# Reshaping a Nanobody's Contacts with a YolD-like Family Protein

The target is a YolD-like family protein from Mycoplasmatota.

Target sequence: MYNDRGIIKWAPFDALVGFNDLIKEMLNNKNKIEKPILNEDRLEKMDRIIKYAINKNLELEITYYETGFIKIIYGYIKKIDIYNRNVLLQSNFLIKIDDVINLNI

Starting nanobody, the first parent sequence: QVQLVESGGGLVQAGGSLRLSCAASRRIPDGYAVAWFRQAPGKEREFVAKISWDDGTTTYGDSVKGRFTISRDNAEYLVYLQMDSLKPEDTAVYYCAAGVDLYGKVPPGYFVYWGQGTQVTVSS

Every structure and every binding outcome described here is a computer prediction, and none has been measured. Residues are numbered sequentially along each chain as shown.

## Pro29 to Ser with Tyr32 to Phe

Pro29 to Ser and Tyr32 to Phe in the binder: likely a better binder than the parent sequence. Both residues sit in CDR1. Pro29 only grazes the target's Glu61 and Asn104, whereas Ser29 hydrogen-bonds to Glu61 and rests against Asn104. Tyr32 begins with a hydrogen bond to the target's Thr63; Phe32 gives that up and lies against Ile72 and Asn102 instead. A plausible reason is that serine offers a polar group to a polar patch where proline's side chain has none. The two mutations arrive together, so neither can claim the gain. Both are carried forward into the new parent sequence.

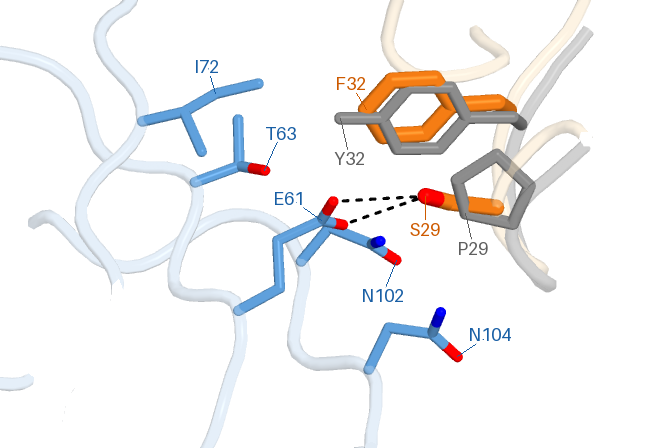
Pro29 to Ser and Tyr32 to Phe in the binder, with the old side chains in gray, the new ones in orange and the target's Glu61, Thr63, Ile72, Asn102 and Asn104 in blue. In every panel, a dashed line is a polar contact in that particular model; the discussion ignores those that don't recur across predictions.

## Tyr103 to Pro with Gly109 to Lys

The change of Tyr103 to Pro and Gly109 to Lys seems to do almost nothing to predicted binding. Both positions belong to CDR3. Residue 103 has no lasting contact with the target in the parent, and proline makes none either. Lys109 is busier than the glycine it replaces: it hydrogen-bonds to the target's Asn31, to both side chain and backbone, and lies along Asn31 and Ile33. Elsewhere, CDR1 gives up some contacts, including the hydrogen bond from Ser29 to Glu61. These losses may offset what lysine adds. The parent sequence stays as it was.

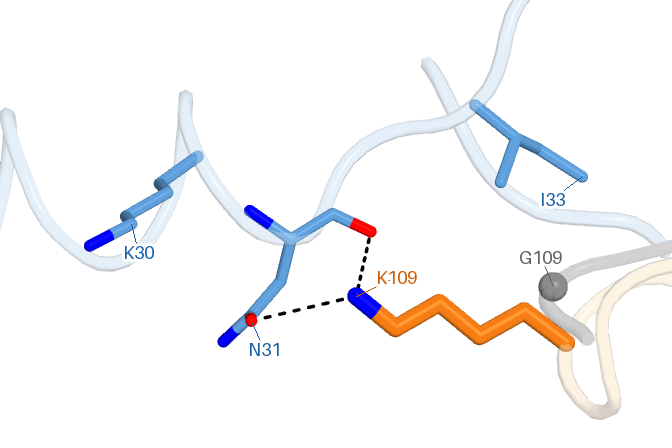
Gly109 to Lys in the binder, near the target's Lys30, Asn31 and Ile33.

## Tyr110 to Arg

Adding Tyr110 to Arg to the binder should make binding much weaker. In the parent, this CDR3 tyrosine nestles among the target's Ile33, Pro36 and Ile70, and its side chain hydrogen-bonds to the backbone of Glu34. The model gives no reliable placement for Arg110, so its new contacts cannot be described. The likely difficulty is chemical: arginine puts a positive charge where the target mostly presents hydrophobic surface. The mutation is set aside.

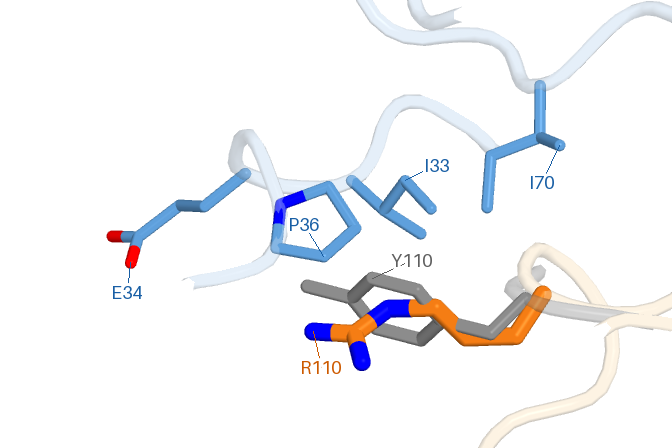
Tyr110 to Arg in the binder, with the target's Ile33, Glu34, Pro36 and Ile70.

## Gly31 to Ser

Against the parent sequence, the Gly31 to Ser candidate is predicted to win on affinity. Gly31, in CDR1, meets the target's Arg42 through a backbone hydrogen bond. Ser31 loses that bond but rests its side chain against the same arginine. Nearby, the binder's Arg27 gains hydrogen bonds to Asn104 and to the backbone of Ile105, while Ser29 exchanges Glu61 for Asn102 as its partner. Serine's small polar side chain probably suits this polar edge of the site. Ser31 joins the parent sequence.

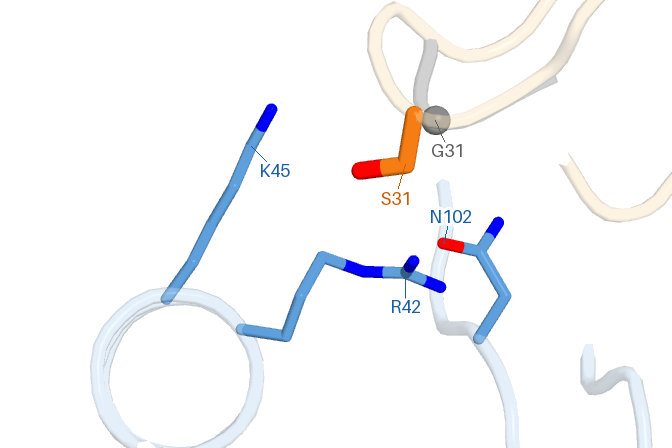
Gly31 to Ser in the binder, beside the target's Arg42, Lys45 and Asn102.

## Leu102 to Phe with Gly109 to Ser

The binder with Leu102 to Phe and Gly109 to Ser should bind the target less avidly than the parent sequence. Both mutations fall in CDR3. Leu102 skims the target's Pro36, while Phe102 settles more firmly against Pro36 and Leu38. Ser109, like the glycine before it, makes only marginal contact. Meanwhile, Tyr110 loses its hydrogen bond to the backbone of Glu34, which may outweigh the phenylalanine's extra surface. The pair does not show which mutation is responsible, and neither is kept.

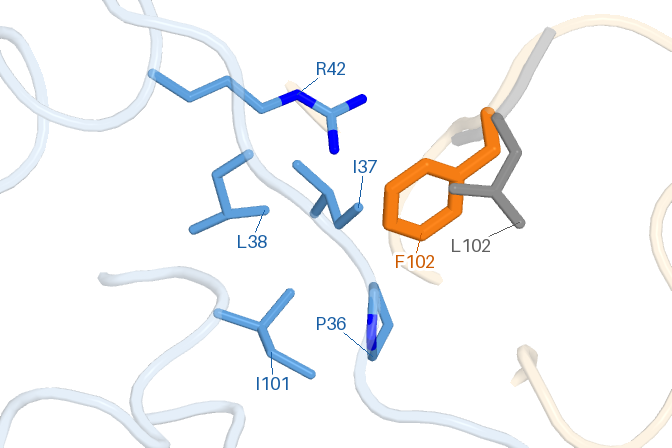
Leu102 to Phe in the binder, with the target's Pro36, Ile37, Leu38, Arg42 and Ile101.

## Phe32 to His with Tyr110 to Phe

In the candidate with Phe32 to His and Tyr110 to Phe, predicted recognition of the target is far poorer. The parent's Phe32 lies against the target's Asn102, and Tyr110 fills the space beside Ile33, Pro36 and Ile70 while hydrogen-bonding to the backbone of Glu34. Neither replacement can be placed reliably, so the new contacts remain unknown. One certain difference is that Phe110 lacks the hydroxyl group tyrosine uses for its hydrogen bond. Whether that matters more than the change at position 32 cannot be told from this pair. The parent sequence is unchanged.

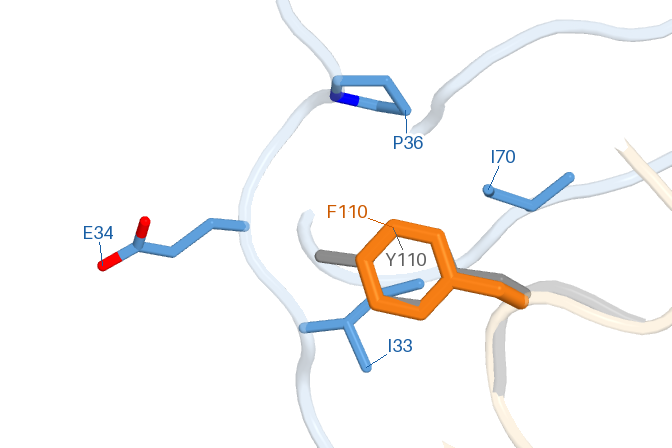
Tyr110 to Phe in the binder, with the variant laid onto the earlier design's pose beside the target's Ile33, Glu34, Pro36 and Ile70.

## Gly109 to Ser with Tyr110 to Trp

Gly109 to Ser and Tyr110 to Trp in the binder: likely a much poorer binder than the parent sequence. Trp110 still covers the target's Ile33, Pro36 and Ile70, as Tyr110 does, but the hydrogen bond to the backbone of Glu34 is gone. Ser109 remains at the margin of Ile33 and Ile70. The lost hydrogen bond is a reasonable suspect, since the hydrophobic contact survives. With two neighboring mutations, however, the blame is shared for now, and both are dropped.

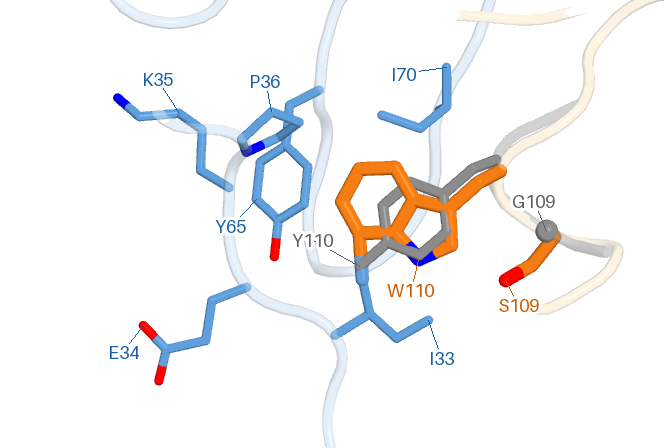
Tyr110 to Trp and Gly109 to Ser in the binder, with the old binder laid onto the new pose near the target's Ile33, Glu34, Lys35, Pro36, Tyr65 and Ile70.

## Tyr110 to Trp

The Tyr110 to Trp change seems to hurt predicted binding badly. Here the mutation stands alone, and the pattern repeats: tryptophan lies against the target's Ile33, Pro36 and Ile70 but does not hydrogen-bond to the backbone of Glu34. The binder's Val100 also draws away from Pro36 and Ile70, although Val112 now reaches Ile70. In this parent, the larger ring system apparently does not repay the loss of tyrosine's polar contact. Tyr110 therefore remains.

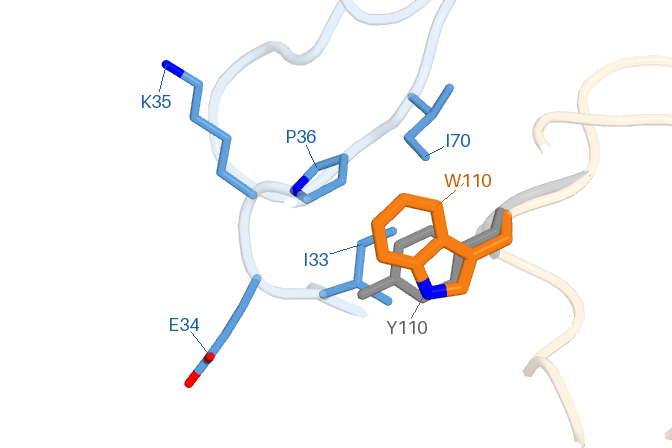
Tyr110 to Trp in the binder, near the target's Ile33, Glu34, Lys35, Pro36 and Ile70.

## Gly109 to Ser

Adding Gly109 to Ser to the binder should make binding weaker. Glycine touches the target's Ile33 and Ile70 only lightly, and serine does much the same, coming near Asn31 as well. Around it, Val100 gives up Pro36 and Ile70, while Val112 gains Ile70 and the backbone of Asp101 gains a hydrogen bond to Arg42. These shifts do not clearly explain the loss. One possibility is that serine brings a polar group to a mostly hydrophobic margin without finding it a partner. Gly109 stays.

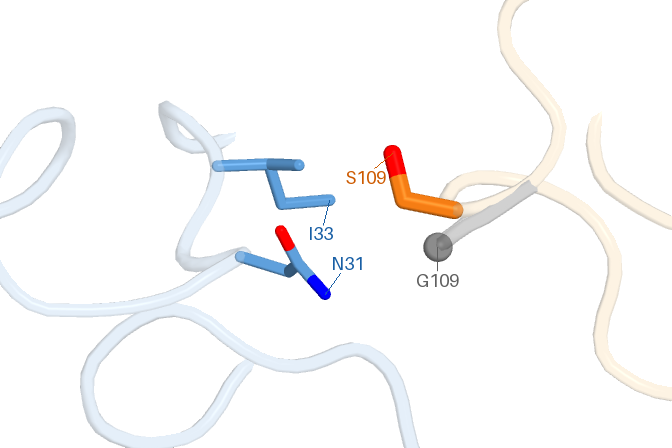
Gly109 to Ser in the binder, beside the target's Asn31 and Ile33.

## Phe32 to Val

Against the parent sequence, the Phe32 to Val candidate is predicted to lose heavily on affinity. Phe32 sits in CDR1 with its ring against the target's Asn102. The model cannot place Val32 with any assurance, so there is no new contact to compare. Valine is smaller and has no aromatic ring, and it probably covers less of the surface that phenylalanine occupies. Phe32 is retained.

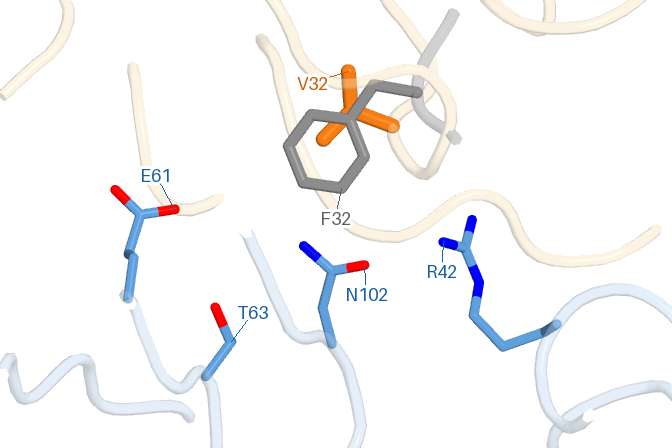
Phe32 to Val in the binder, with the target's Arg42, Glu61, Thr63 and Asn102.

## Pro107 to Ala

The binder with Pro107 to Ala should bind the target more avidly than the parent sequence. Residue 107 lies in CDR3 but has no lasting contact with the target, either as proline or as alanine. The differences appear elsewhere in the loop: Val100 moves from Pro36 and Ile70 to Thr63 and Asn102, the backbone of Asp101 hydrogen-bonds to Arg42, and Tyr110 loses its hydrogen bond to the backbone of Glu34. Alanine restrains the backbone less than proline, which may let the loop settle differently, but the contacts alone do not prove it. Ala107 enters the parent sequence.

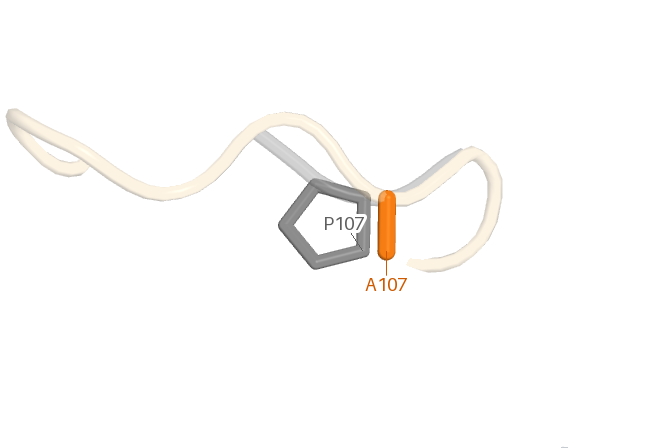
Pro107 to Ala in the binder, where no target residue is close enough to be drawn.

## Gly109 to Ala with Tyr113 to Arg

In the candidate with Gly109 to Ala and Tyr113 to Arg, predicted recognition of the target is far poorer. Tyr113, near the end of CDR3, hydrogen-bonds to the target's Glu61 and Tyr74 and lies against Glu61 and Ile72. Arg113 keeps only the contact with Ile72. Its positive charge might seem a match for Glu61, yet the model shows no bond between them. Ala109 still makes only marginal contact. The loss of tyrosine's hydrogen bonds is the likelier cause, though the pair does not isolate it. Both mutations are rejected.

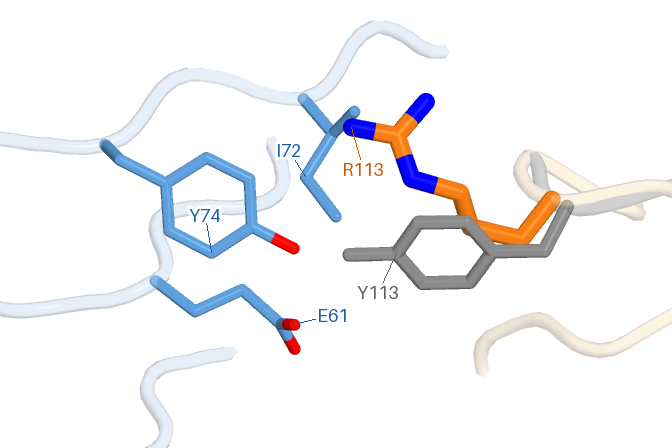
Tyr113 to Arg in the binder, with the target's Glu61, Ile72 and Tyr74.

## Leu102 to Phe with Tyr110 to Trp

Leu102 to Phe and Tyr110 to Trp in the binder: likely a better binder than the parent sequence. Leu102 touches the target's Pro36, while Phe102 spreads across Pro36, Leu38 and Arg42. Since the change at position 107, Tyr110 has rested on Ile33 alone; Trp110 covers Ile33, Pro36 and Ile70. Phe32 loses its contact with Asn102 in exchange. Two large aromatic side chains probably bury more of this hydrophobic surface. Tryptophan fared badly in an earlier parent, where the tyrosine it replaced still held Glu34, so context appears to matter. The credit belongs to the pair, and both mutations are carried forward.

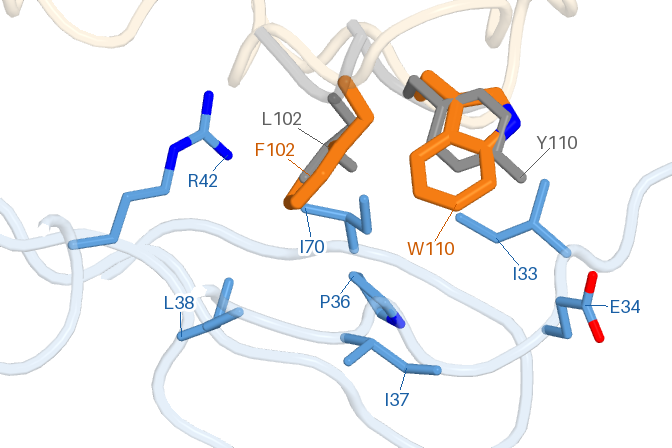
Leu102 to Phe and Tyr110 to Trp in the binder, near the target's Ile33, Glu34, Pro36, Ile37, Leu38, Arg42 and Ile70.

## Phe102 to Lys

The Phe102 to Lys change seems to hurt predicted binding badly. Phe102 lies against the target's Pro36, Leu38 and Arg42; Lys102 keeps no lasting contact with any of them. The backbone hydrogen bond from neighboring Asp101 to Arg42 disappears too. Lysine's positive charge is a poor match for a surface made of two hydrophobic residues and an arginine. Phe102 stays in the parent sequence.

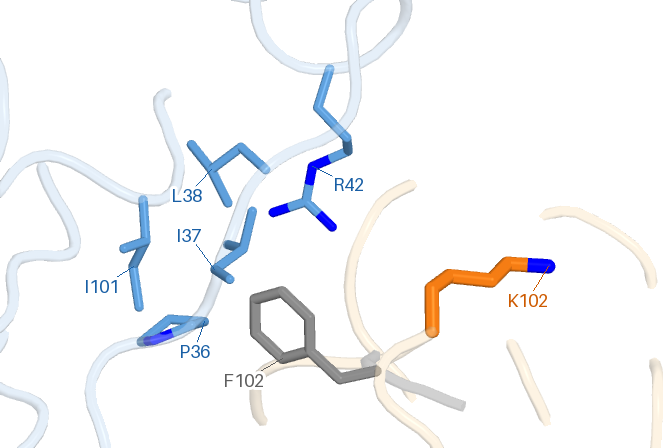
Phe102 to Lys in the binder, with the target's Pro36, Ile37, Leu38, Arg42 and Ile101.

## Asp101 to Glu with Tyr113 to Arg

Adding Asp101 to Glu and Tyr113 to Arg to the binder should make binding much weaker. Glu101 preserves the backbone hydrogen bond to the target's Arg42, so that contact is not what is missing. At position 113, arginine again holds on to Ile72 alone, without tyrosine's hydrogen bonds to Glu61 and Tyr74. That loss is the more visible explanation, but the two mutations are not separated. Neither is adopted.

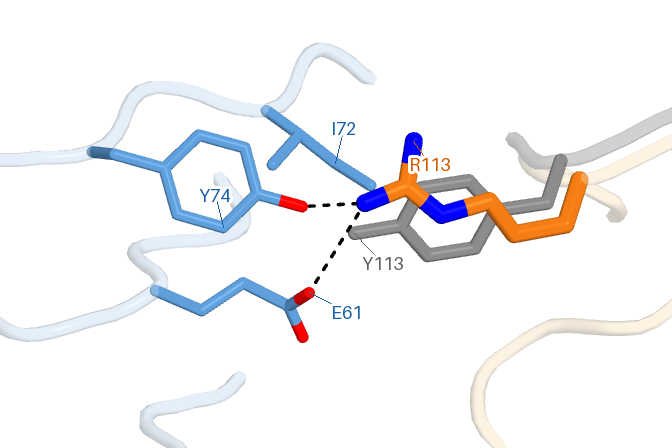
Tyr113 to Arg in the binder, beside the target's Glu61, Ile72 and Tyr74.

## Trp110 to Met

Against the parent sequence, the Trp110 to Met candidate is predicted to lose heavily on affinity. Trp110 covers the target's Ile33, Pro36 and Ile70, while Met110 makes only slight contact with the two isoleucines. Phe102 also leaves Arg42, and the salt bridge between the binder's Lys105 and the target's Glu34 breaks. Methionine is hydrophobic, but it lacks the broad aromatic surface of tryptophan, which may be what this site needs. Trp110 remains.

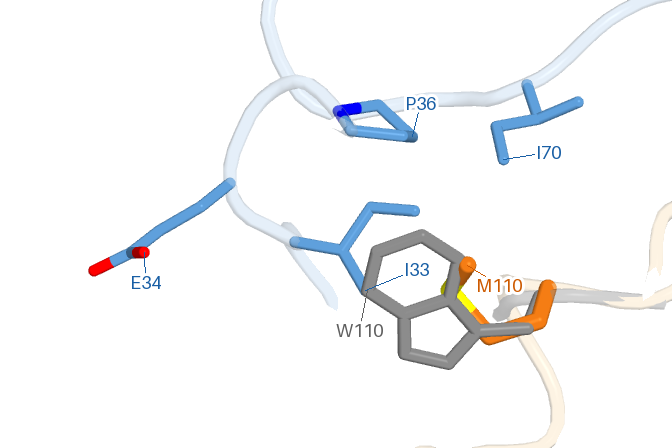
Trp110 to Met in the binder, with the target's Ile33, Glu34, Pro36 and Ile70.

## The Final Design

The best design overall is the one that pairs Phe102 with Trp110, on top of Ser29, Ser31, Phe32 and Ala107. It is predicted to bind far better than the starting nanobody, and its interface is modelled with confidence.

Final nanobody: QVQLVESGGGLVQAGGSLRLSCAASRRISDSFAVAWFRQAPGKEREFVAKISWDDGTTTYGDSVKGRFTISRDNAEYLVYLQMDSLKPEDTAVYYCAAGVDFYGKVAPGWFVYWGQGTQVTVSS

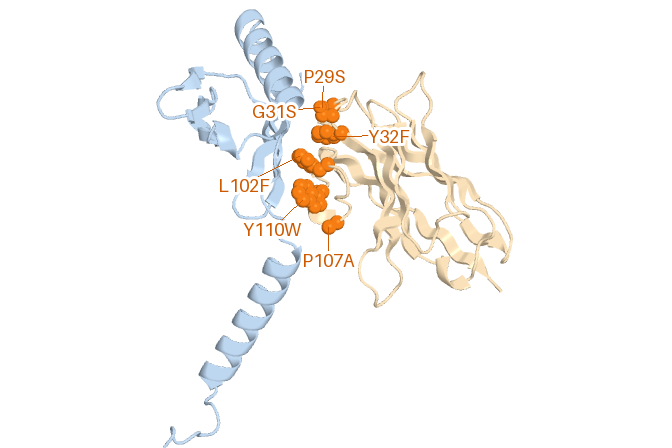
The whole final complex, with the target in pale blue, the binder in pale orange and the side chains that differ from the start as orange spheres.

## What This Target Wants from a Binder

The predictions favor large aromatic side chains in CDR3 against the target's hydrophobic loop and strand. Position 110 faces Ile33, Pro36 and Ile70: arginine and methionine each do badly there, and tryptophan does well only alongside Phe102 and after Pro107 becomes alanine. Position 102 favors phenylalanine in that same setting, over Pro36 and Leu38, and does not tolerate lysine.

Position 113 appears to need tyrosine, which reaches Glu61, Tyr74 and Ile72; arginine fares badly twice, though never alone. Val100 and Val112 add smaller hydrophobic contacts around Thr63, Ile70, Ile72 and Ile101.

CDR1 meets a more polar edge. Small serines suit positions 29 and 31, near Asn102, Asn104 and Lys45, although Ser29 is tested only together with Phe32. Position 32 favors phenylalanine over valine. Charge helps where it finds its opposite: in the final model, Asp30 pairs with Lys45, Glu44 with Lys30 and Lys105 with Glu34.

What to avoid is a positive charge on the hydrophobic patch, or a smaller side chain where an aromatic one is already well placed. Gly109 is best left alone, since serine weakens predicted binding and lysine, tested with a second change, brings no gain. Position 107 is a reminder that a residue without target contacts can still matter, for reasons the contacts do not settle.